The target was plant nuclear transport factor 2A.

Target sequence: MDPDAVAKAFVEHYYSTFDANRPGLVSLYQEGSMLTFEGQKIQGSQNIVAKLTGLPFQQCKHNITTVDCQPSGPAGGMLVFVSGNLQLAGEQHALKFSQMFHLISNQGNYYVFNDIFRLNYA

Starting nanobody, numbered sequentially along the chain: QLQLVESGGGLVQAGGSMRLSCAASGSSPNGPRGWHRQAPGKQRELVAAISSDSTSYDDSVKGRFTISRDNTKNTVYLQMNSLKVEDTAVYYCARLFTLSGREGGYWGQGTQVTVSS

The predicted pose of the binder on its target:
């Protein structure tokens, strides 16, 4: 599979699901998955989605600027690095962000094993 | 819960064409999908993928297979052209970007494609 095409498909799905129905993200993570959100480490798919649904905003839009990807070793995994803007409903200015996903391949499918999210204040 | 049903397989001569269908019903019928195949004695492999704006293919099928979607029918298709004996496998459709592509890891019967020389 072409890594760039897979990464693009994943990013489209992740952020459209985030912006429309955050509870739907639970299927992309597993019990061993870890999210670091602005320095806070959260482990497990249920805990991760609970964090995301509990963020102090309801409606938002991720506008993606860049997507980079690399194979992550010989087992077919993938690193995906995203930058863009997060527009919160009722806020005048979008927040710049970066996010890294480590997708693990399993029998021709992918799930998120590691996830790091940062707002870019500088 | 999401249900996926494959159809359209059968016997075809090498060089021929065949179209597979994957009908979705239940929750989230419009999510990203993949066509996977499993030849005897081999692991299941993803050969084509579709999301809202993206398609991708394994190198072994690129240029010969086309994945497409009709959201009015909640159906994903795999058009297979210039078929080779090596394409002989059971074909499955599944959700993408999850550990198990089908509920509980049970992939069902799939649809058999047999390419004869």
């Amino acid at each position: 599979m072409d890594p760039d095409a897979v990464a693009k498909a994943f990013v489209e799905h992740y952020y459209s699901t985030f912006d429309a129905n955050r509870p739907g993200l639970v299927s992309l993570y597993q019990e061993g998955s870890m999210l670091t959100f602005e320095g806070q480490k959260i482990q497990g798919s249920q805990n991760i989605v609970a964090k995301l649904t509990g963020l102090p905003f309801q409606q938002c839009k991720h506008n993606i600027t860049t997507v980079d990807c690399q194979p992550s070793g010989p087992a077919g995994g993938m690193l995906v690095f995203v930058s863009g803007n997060l527009q919160l409903a009722g806020e005048q200015h979008a927040l710049k962000f970066s996010q890294m996903f480590h997708l693990i391949s399993n029998q021709g499918n992918y799930y998120v094993f590691n996830d790091i999210f940062r707002l870019n204040y500088a | 819960q999401l249900q996926l049903v494959e159809s359209g397989g059968g016997l075809v001569q090498a060089g021929g064409s065949m179209r597979l269908s994957c009908a979705a019903s239940g929750s989230s019928p419009n999510g990203p999908r993949g066509w996977h195949r499993q030849a005897p004695g081999k692991q299941r492999e993803l050969v084509a993928a579709i999301s809202s704006d993206s398609t991708s293919y394994d190198d072994s099928v690129k240029g010969r297979f086309t994945i497409s979607r009709d959201n009015t029918k909640n159906t994903v298709y795999l058009q297979m052209n210039s078929l080779k004996v090596e394409d002989t496998a059971v074909y499955y459709c599944a959700r993408l970007f999850t550990l198990s592509g089908r509920e509980g890891g049970y992939w069902g019967q799939g649809t058999q494609v047999t390419v004869s020389s």

All structures and binding outcomes described here were computed predictions, not measurements.

The first variant, Ser51Glu in the binder's CDR2, ranked far lower than the starting design. Ser51 had rested against target Ala9 and formed a hydrogen bond with target Glu12, whereas the glutamate variant could not be placed reliably on the target. A longer side chain bringing its own negative charge toward Glu12 was a plausible cause.

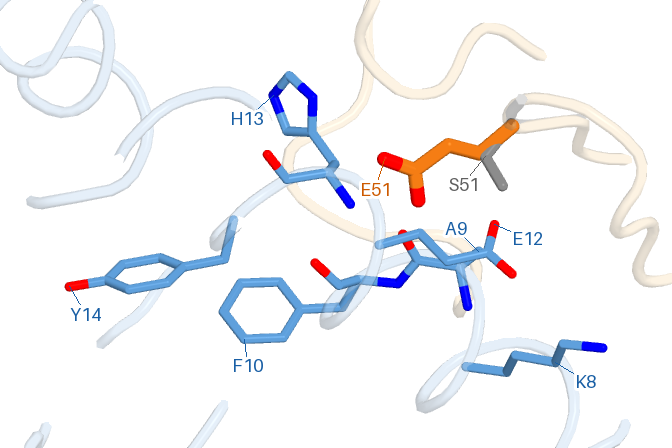
Ser51Glu laid onto the earlier pose near target Ala9 and Glu12, with the old side chain gray, the new one orange and target residues blue. In every panel, a dashed line is a polar contact in that particular model; the discussion ignores those that don't recur across predictions.

Pro32Gln, in CDR1 of the starting design, sent computed binding sharply down. The proline ring had lain against target His13, and with glutamine there was no dependable model of the complex. The edit may have cost both a compact contact with the histidine and the restraint that proline places on a loop.

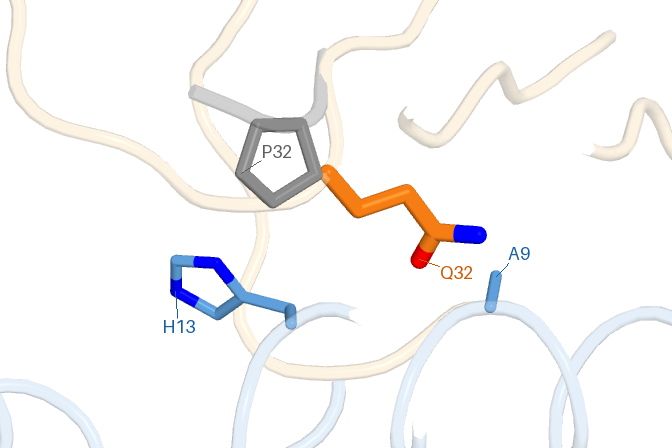
Pro32Gln overlaid on the earlier pose, beside target Ala9 and His13.

In CDR3, Phe97Gln gave a much poorer predicted binder. The phenyl ring had sat against Ala9, Phe10 and His13 on a target helix, while its backbone hydrogen-bonded to target Asn109. The variant's position was uncertain, presumably because a polar amide was a poor substitute for a ring on this largely nonpolar patch.

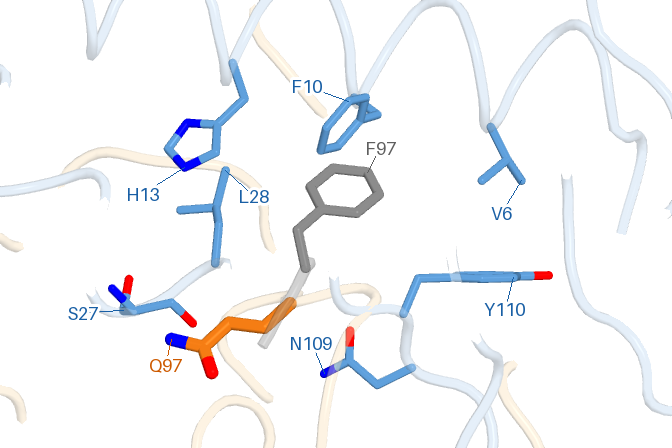
Phe97Gln superimposed on the earlier pose, among target Phe10, His13, Asn109 and Tyr110.

Phe97Trp, at the same position, was far inferior to the starting design by the score. The contacts with target Ala9, Phe10 and His13 gave way to a poorly defined complex. Aromatic character alone was evidently not enough, and the larger indole may not have fitted the space.

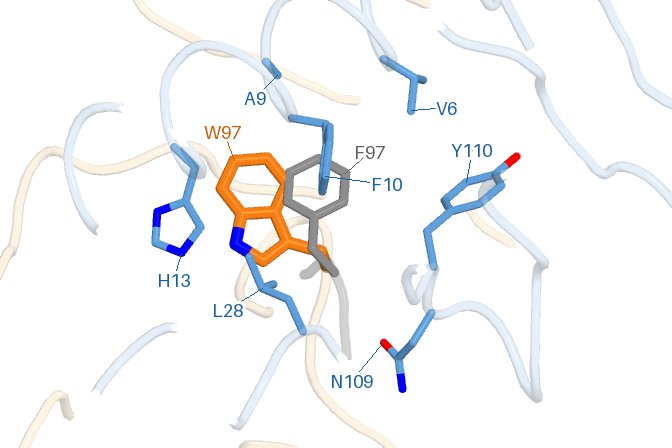
Phe97Trp with target Val6, Ala9, Phe10, His13 and Tyr110.

One residue earlier in CDR3, Leu96Gln made the nanobody much less likely to bind, by the model. Leu96 had only grazed target Asn109, yet the variant had no trustworthy placement. So faint a contact did not explain the drop, though the leucine may have helped to shape the loop.

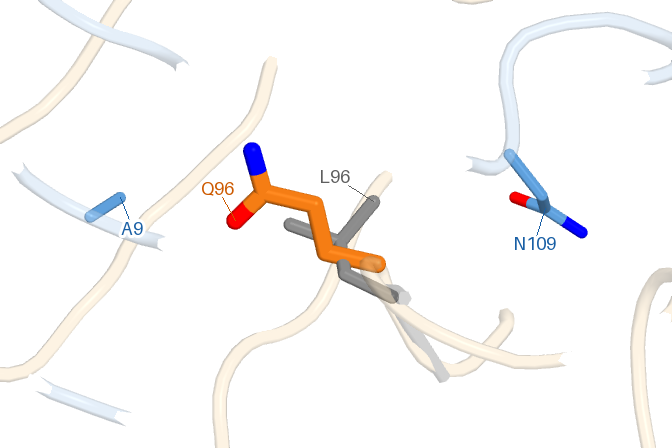
Leu96Gln with target Ala9 and Asn109.

Ser51Lys ranked far below the starting design. In place of the serine's contacts with target Ala9 and Glu12, no reliable interface emerged, even though lysine could in principle pair with the glutamate. Since both charges had fared badly here, side-chain size seemed the likelier problem.

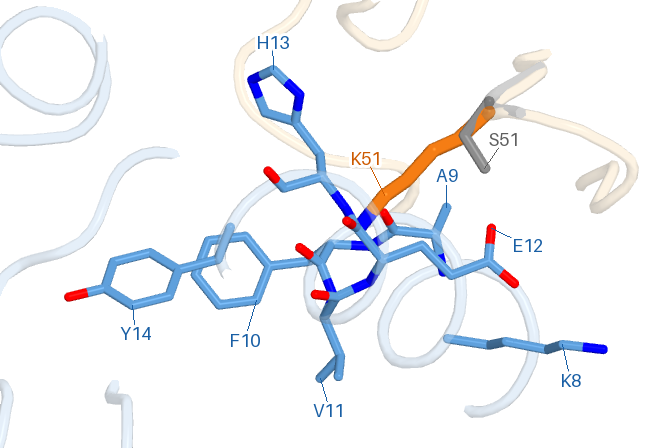
Ser51Lys laid onto the earlier pose, alongside target Lys8, Ala9, Glu12 and His13.

With Tyr57Pro in CDR2, computed binding went down steeply. The tyrosine had merely brushed target Met1 and Asp2, and the proline variant could not be positioned with any certainty. Those slight contacts offered little explanation, so the tyrosine may have mattered to the nanobody's own structure.

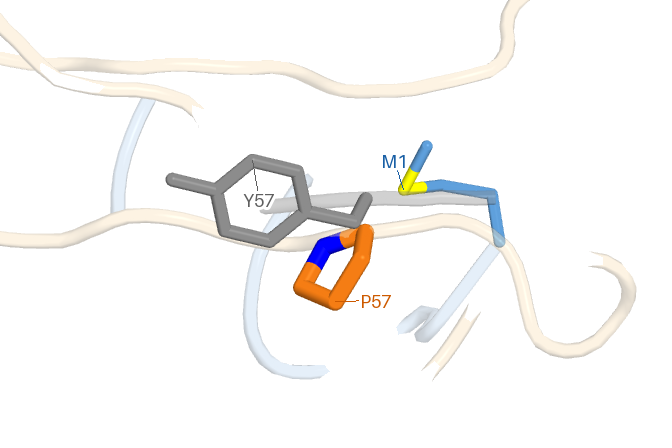
Tyr57Pro near target Met1.

The Phe97Met variant was a far poorer predicted binder than the starting design. No convincing arrangement replaced the ring's contacts with target Ala9, Phe10 and His13. Methionine is hydrophobic but flexible, and together with the glutamine and tryptophan results, this suggested that the site suited a flat ring of phenylalanine's size.

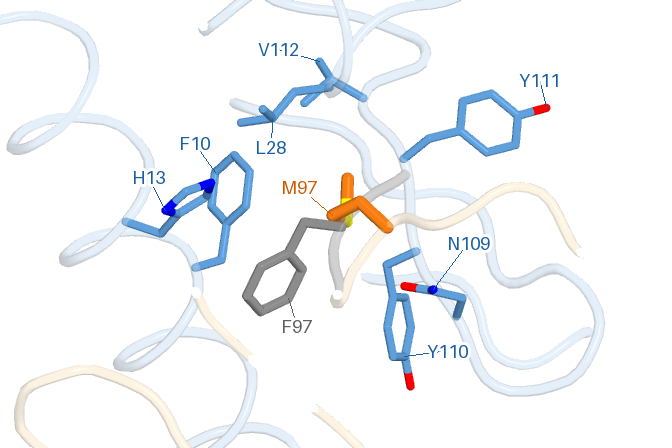
Phe97Met overlaid on the earlier pose, with target Phe10, His13, Leu28 and Tyr110.

Ser56Met, in CDR2, ranked higher than the starting design. The serine had scarcely reached target Met1 and Ala5, whereas methionine lay against both and extended to target Val6 and Ala9. A longer, pliable nonpolar chain probably covered this hydrophobic surface as a small hydroxyl could not. The edit was kept, and this variant became the best design so far.

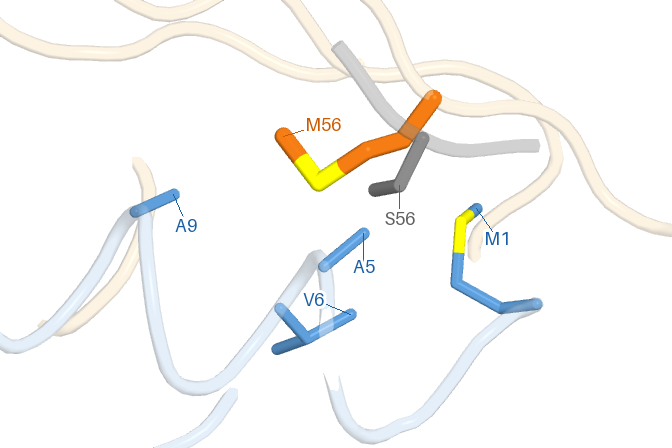
Ser56Met with target Met1, Ala5, Val6 and Ala9.

On that background, Leu96Val was far inferior by the score. Leucine's only contact had again been a marginal one with target Asn109, and the valine variant left the binding mode unresolved. As neither a polar nor a shorter nonpolar replacement was tolerated, leucine's particular shape may have supported CDR3.

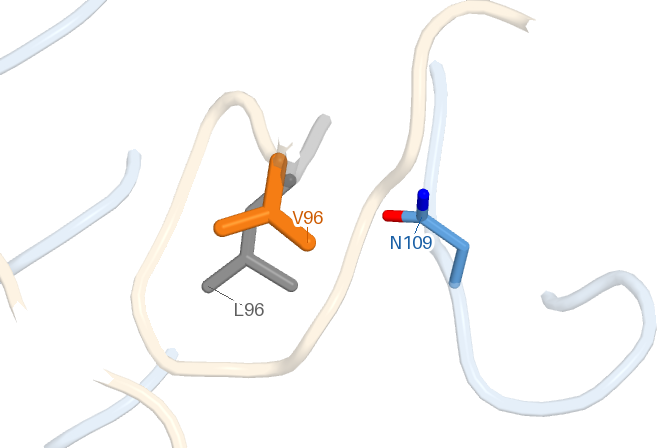
Leu96Val superimposed on the earlier pose, near target Asn109.

Asp58Val, in CDR2, took computed binding far below that of the best design so far. The aspartate had hydrogen-bonded to the backbone of target Met1, and the variant yielded no dependable complex. A valine side chain cannot make that bond, which may have accounted for part of the loss.

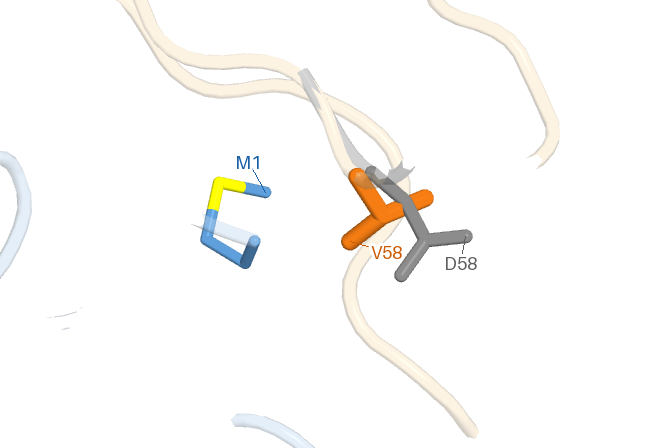
Asp58Val laid onto the earlier pose, beside target Met1.

At the base of CDR3, Ala94Ser made the design more likely to bind, by the model. Alanine had no consistent contact with the target, while serine just reached target Asn109. Farther along the loop, binder Leu99 gained a main-chain hydrogen bond with the backbone of target Ser27, so the benefit may have come from a small adjustment of CDR3. The best design so far now carried Ser56Met and Ala94Ser.

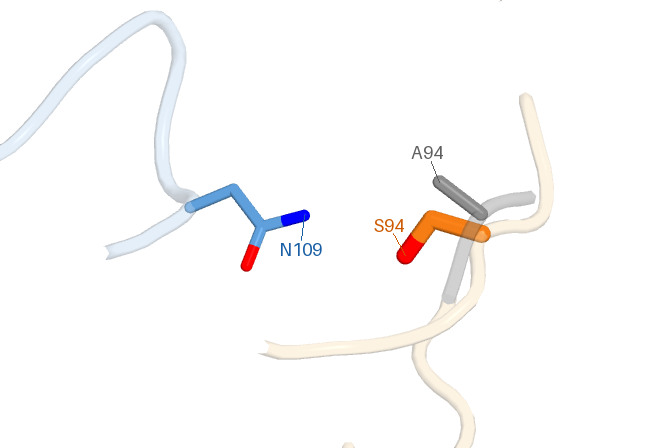
Ala94Ser with target Asn109.

Tyr57Leu ranked far lower than that design. Leucine skimmed target Met1 just as tyrosine had, and binder Asp58 recovered a hydrogen bond to the Met1 backbone that the best design so far lacked. The contacts did not explain the result, which, like the proline variant, hinted at a structural role for the tyrosine.

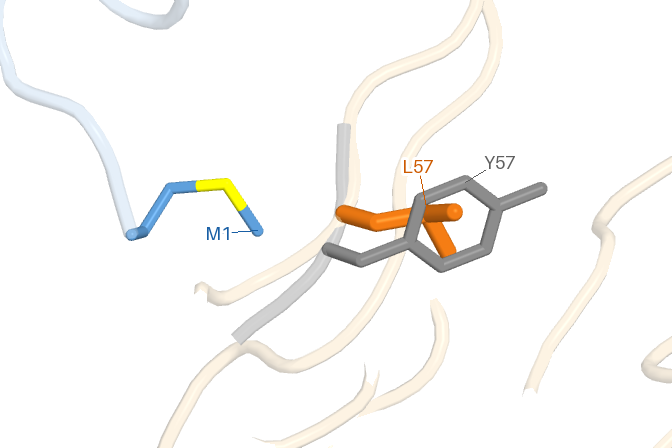
Tyr57Leu beside target Met1.

Gly104Tyr, late in CDR3, produced a much poorer predicted binder. Glycine had made a glancing contact with target Tyr111, and the variant had no well-defined position on the target. There may have been no room for a ring, or the loop may have needed glycine's backbone freedom.

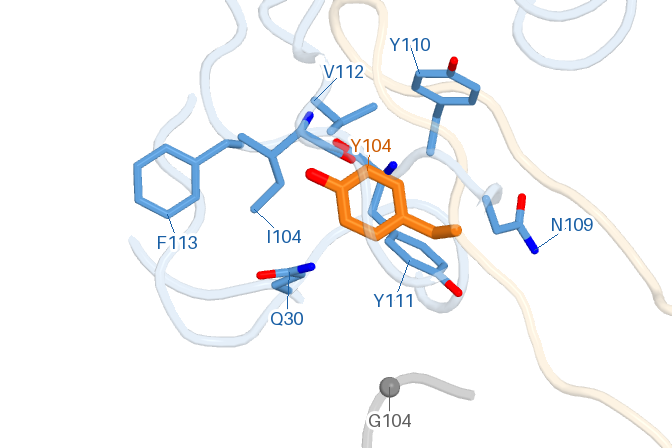
Gly104Tyr overlaid on the earlier pose, among target Gln30, Asn109, Tyr110 and Tyr111.

Ser94Tyr was far inferior by the score to the best design so far. The serine had lightly touched target Asn109, but with tyrosine the interface could not be modelled reliably. Alanine and serine had both been accommodated, which pointed to a tight space at the foot of the loop.

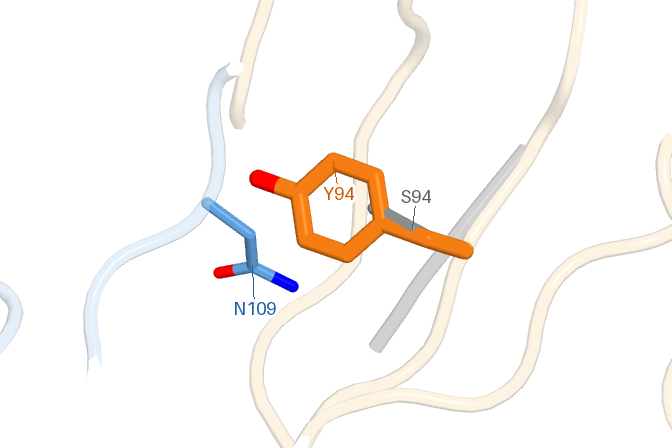
Ser94Tyr superimposed on the earlier pose, next to target Asn109.

With Leu99Ser in CDR3, computed binding went up. Leucine had leaned on target Ser27, Gln30 and Tyr111 and shared a backbone hydrogen bond with Ser27. Serine kept that bond, added hydrogen bonds to the backbone of target Ser27 and Tyr29, and nestled against Tyr29, Gln30 and Tyr111. The exposed main chain there apparently suited a small hydroxyl better than a hydrocarbon.

Elsewhere, binder Ser94 gained a hydrogen bond to target Asn109, and binder Leu96 settled against target Tyr110, with a hydrogen bond between their backbones. Binder Met56 lost its contact with target Ala9, and binder Phe97 its backbone bond to target Asn109. Leu99Ser joined the two earlier edits in the best design so far.

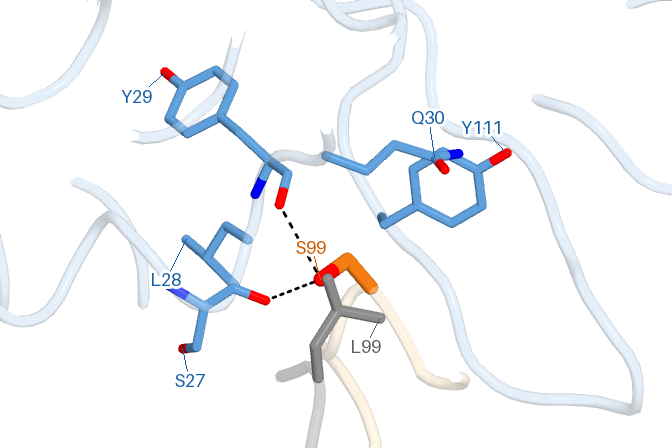
Leu99Ser with target Ser27, Tyr29, Gln30 and Tyr111.

Asp53Lys, in CDR2, ranked about level with the best design so far and was not kept. Aspartate had formed a salt bridge with target Lys8 while lying close to the like charge of target Glu12. Lysine made only slight contact with Glu12, so losing an attraction and relieving a repulsion may have roughly cancelled.

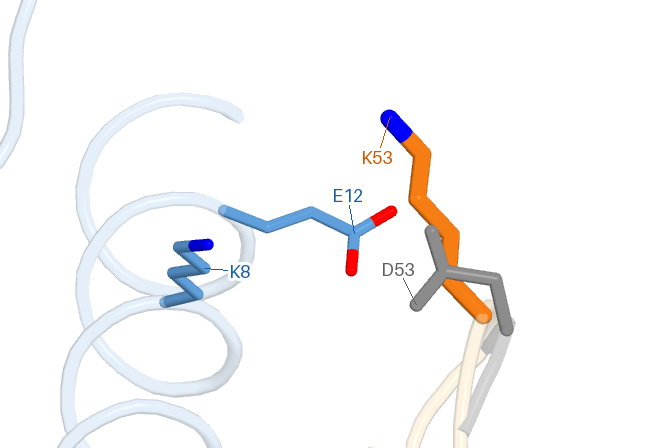
Asp53Lys with target Lys8 and Glu12.

Met56Phe left the nanobody much less likely to bind, by the model. Methionine had fitted against target Met1, Ala5 and Val6, whereas the variant had no reliable placement. A rigid ring probably could not follow this surface as the flexible chain did.

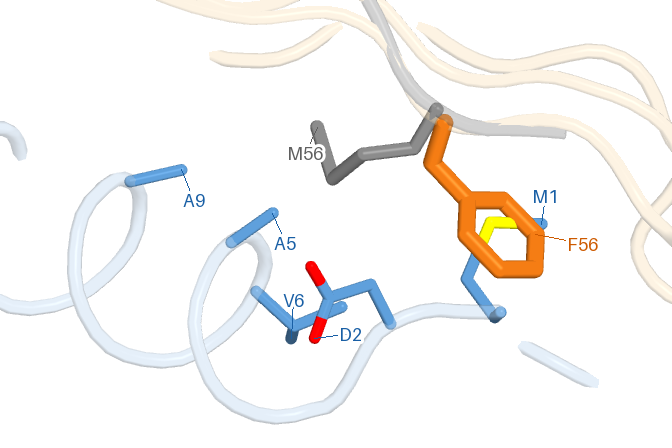
Met56Phe laid onto the earlier pose, near target Met1, Ala5, Val6 and Ala9.

The best design overall carried Ser56Met, Ala94Ser and Leu99Ser. It ranked far higher than the starting nanobody, and its interface was predicted with confidence.

Final sequence: QLQLVESGGGLVQAGGSMRLSCAASGSSPNGPRGWHRQAPGKQRELVAAISSDSTMYDDSVKGRFTISRDNTKNTVYLQMNSLKVEDTAVYYCSRLFTSSGREGGYWGQGTQVTVSS

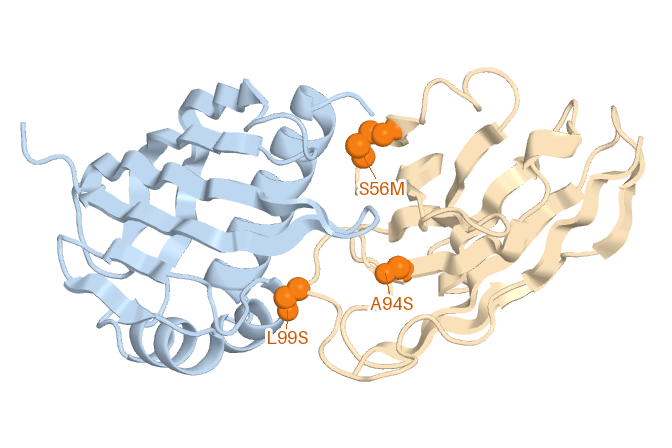
The whole final complex, with the target pale blue, the binder pale orange and the side chains that differ from the start as orange spheres.

Along the target's first helix, the predictions favored closely fitted nonpolar contacts. Binder position 97 needed phenylalanine, which finally lay against target Val6, Ala9, Phe10, His13 and Tyr110. Position 56 did best with a flexible methionine over target Met1, Ala5 and Val6, position 32 with proline against target His13, and position 51 with a small serine beside target Ala9.

Across the rest of the site, the predictions favored hydrogen bonds. Small hydroxyl side chains served at binder position 99, facing the backbone of target Ser27 and Tyr29, and at position 94, facing target Asn109, while the backbones of binder Leu96 and Thr98 paired with that of target Tyr110. The binder's framework residues His36, Arg44 and Leu46 met the target loop at Gln107 and Gly108, although they were never varied.

The predictions disfavored long charged side chains at binder position 51, bulky rings at 56, 94 and 104, and every replacement tried for Pro32, Asp58 and Phe97, while reversing the charge at 53 brought no gain. They also favored keeping binder Tyr57 and Leu96, however little those residues had touched the target at the start.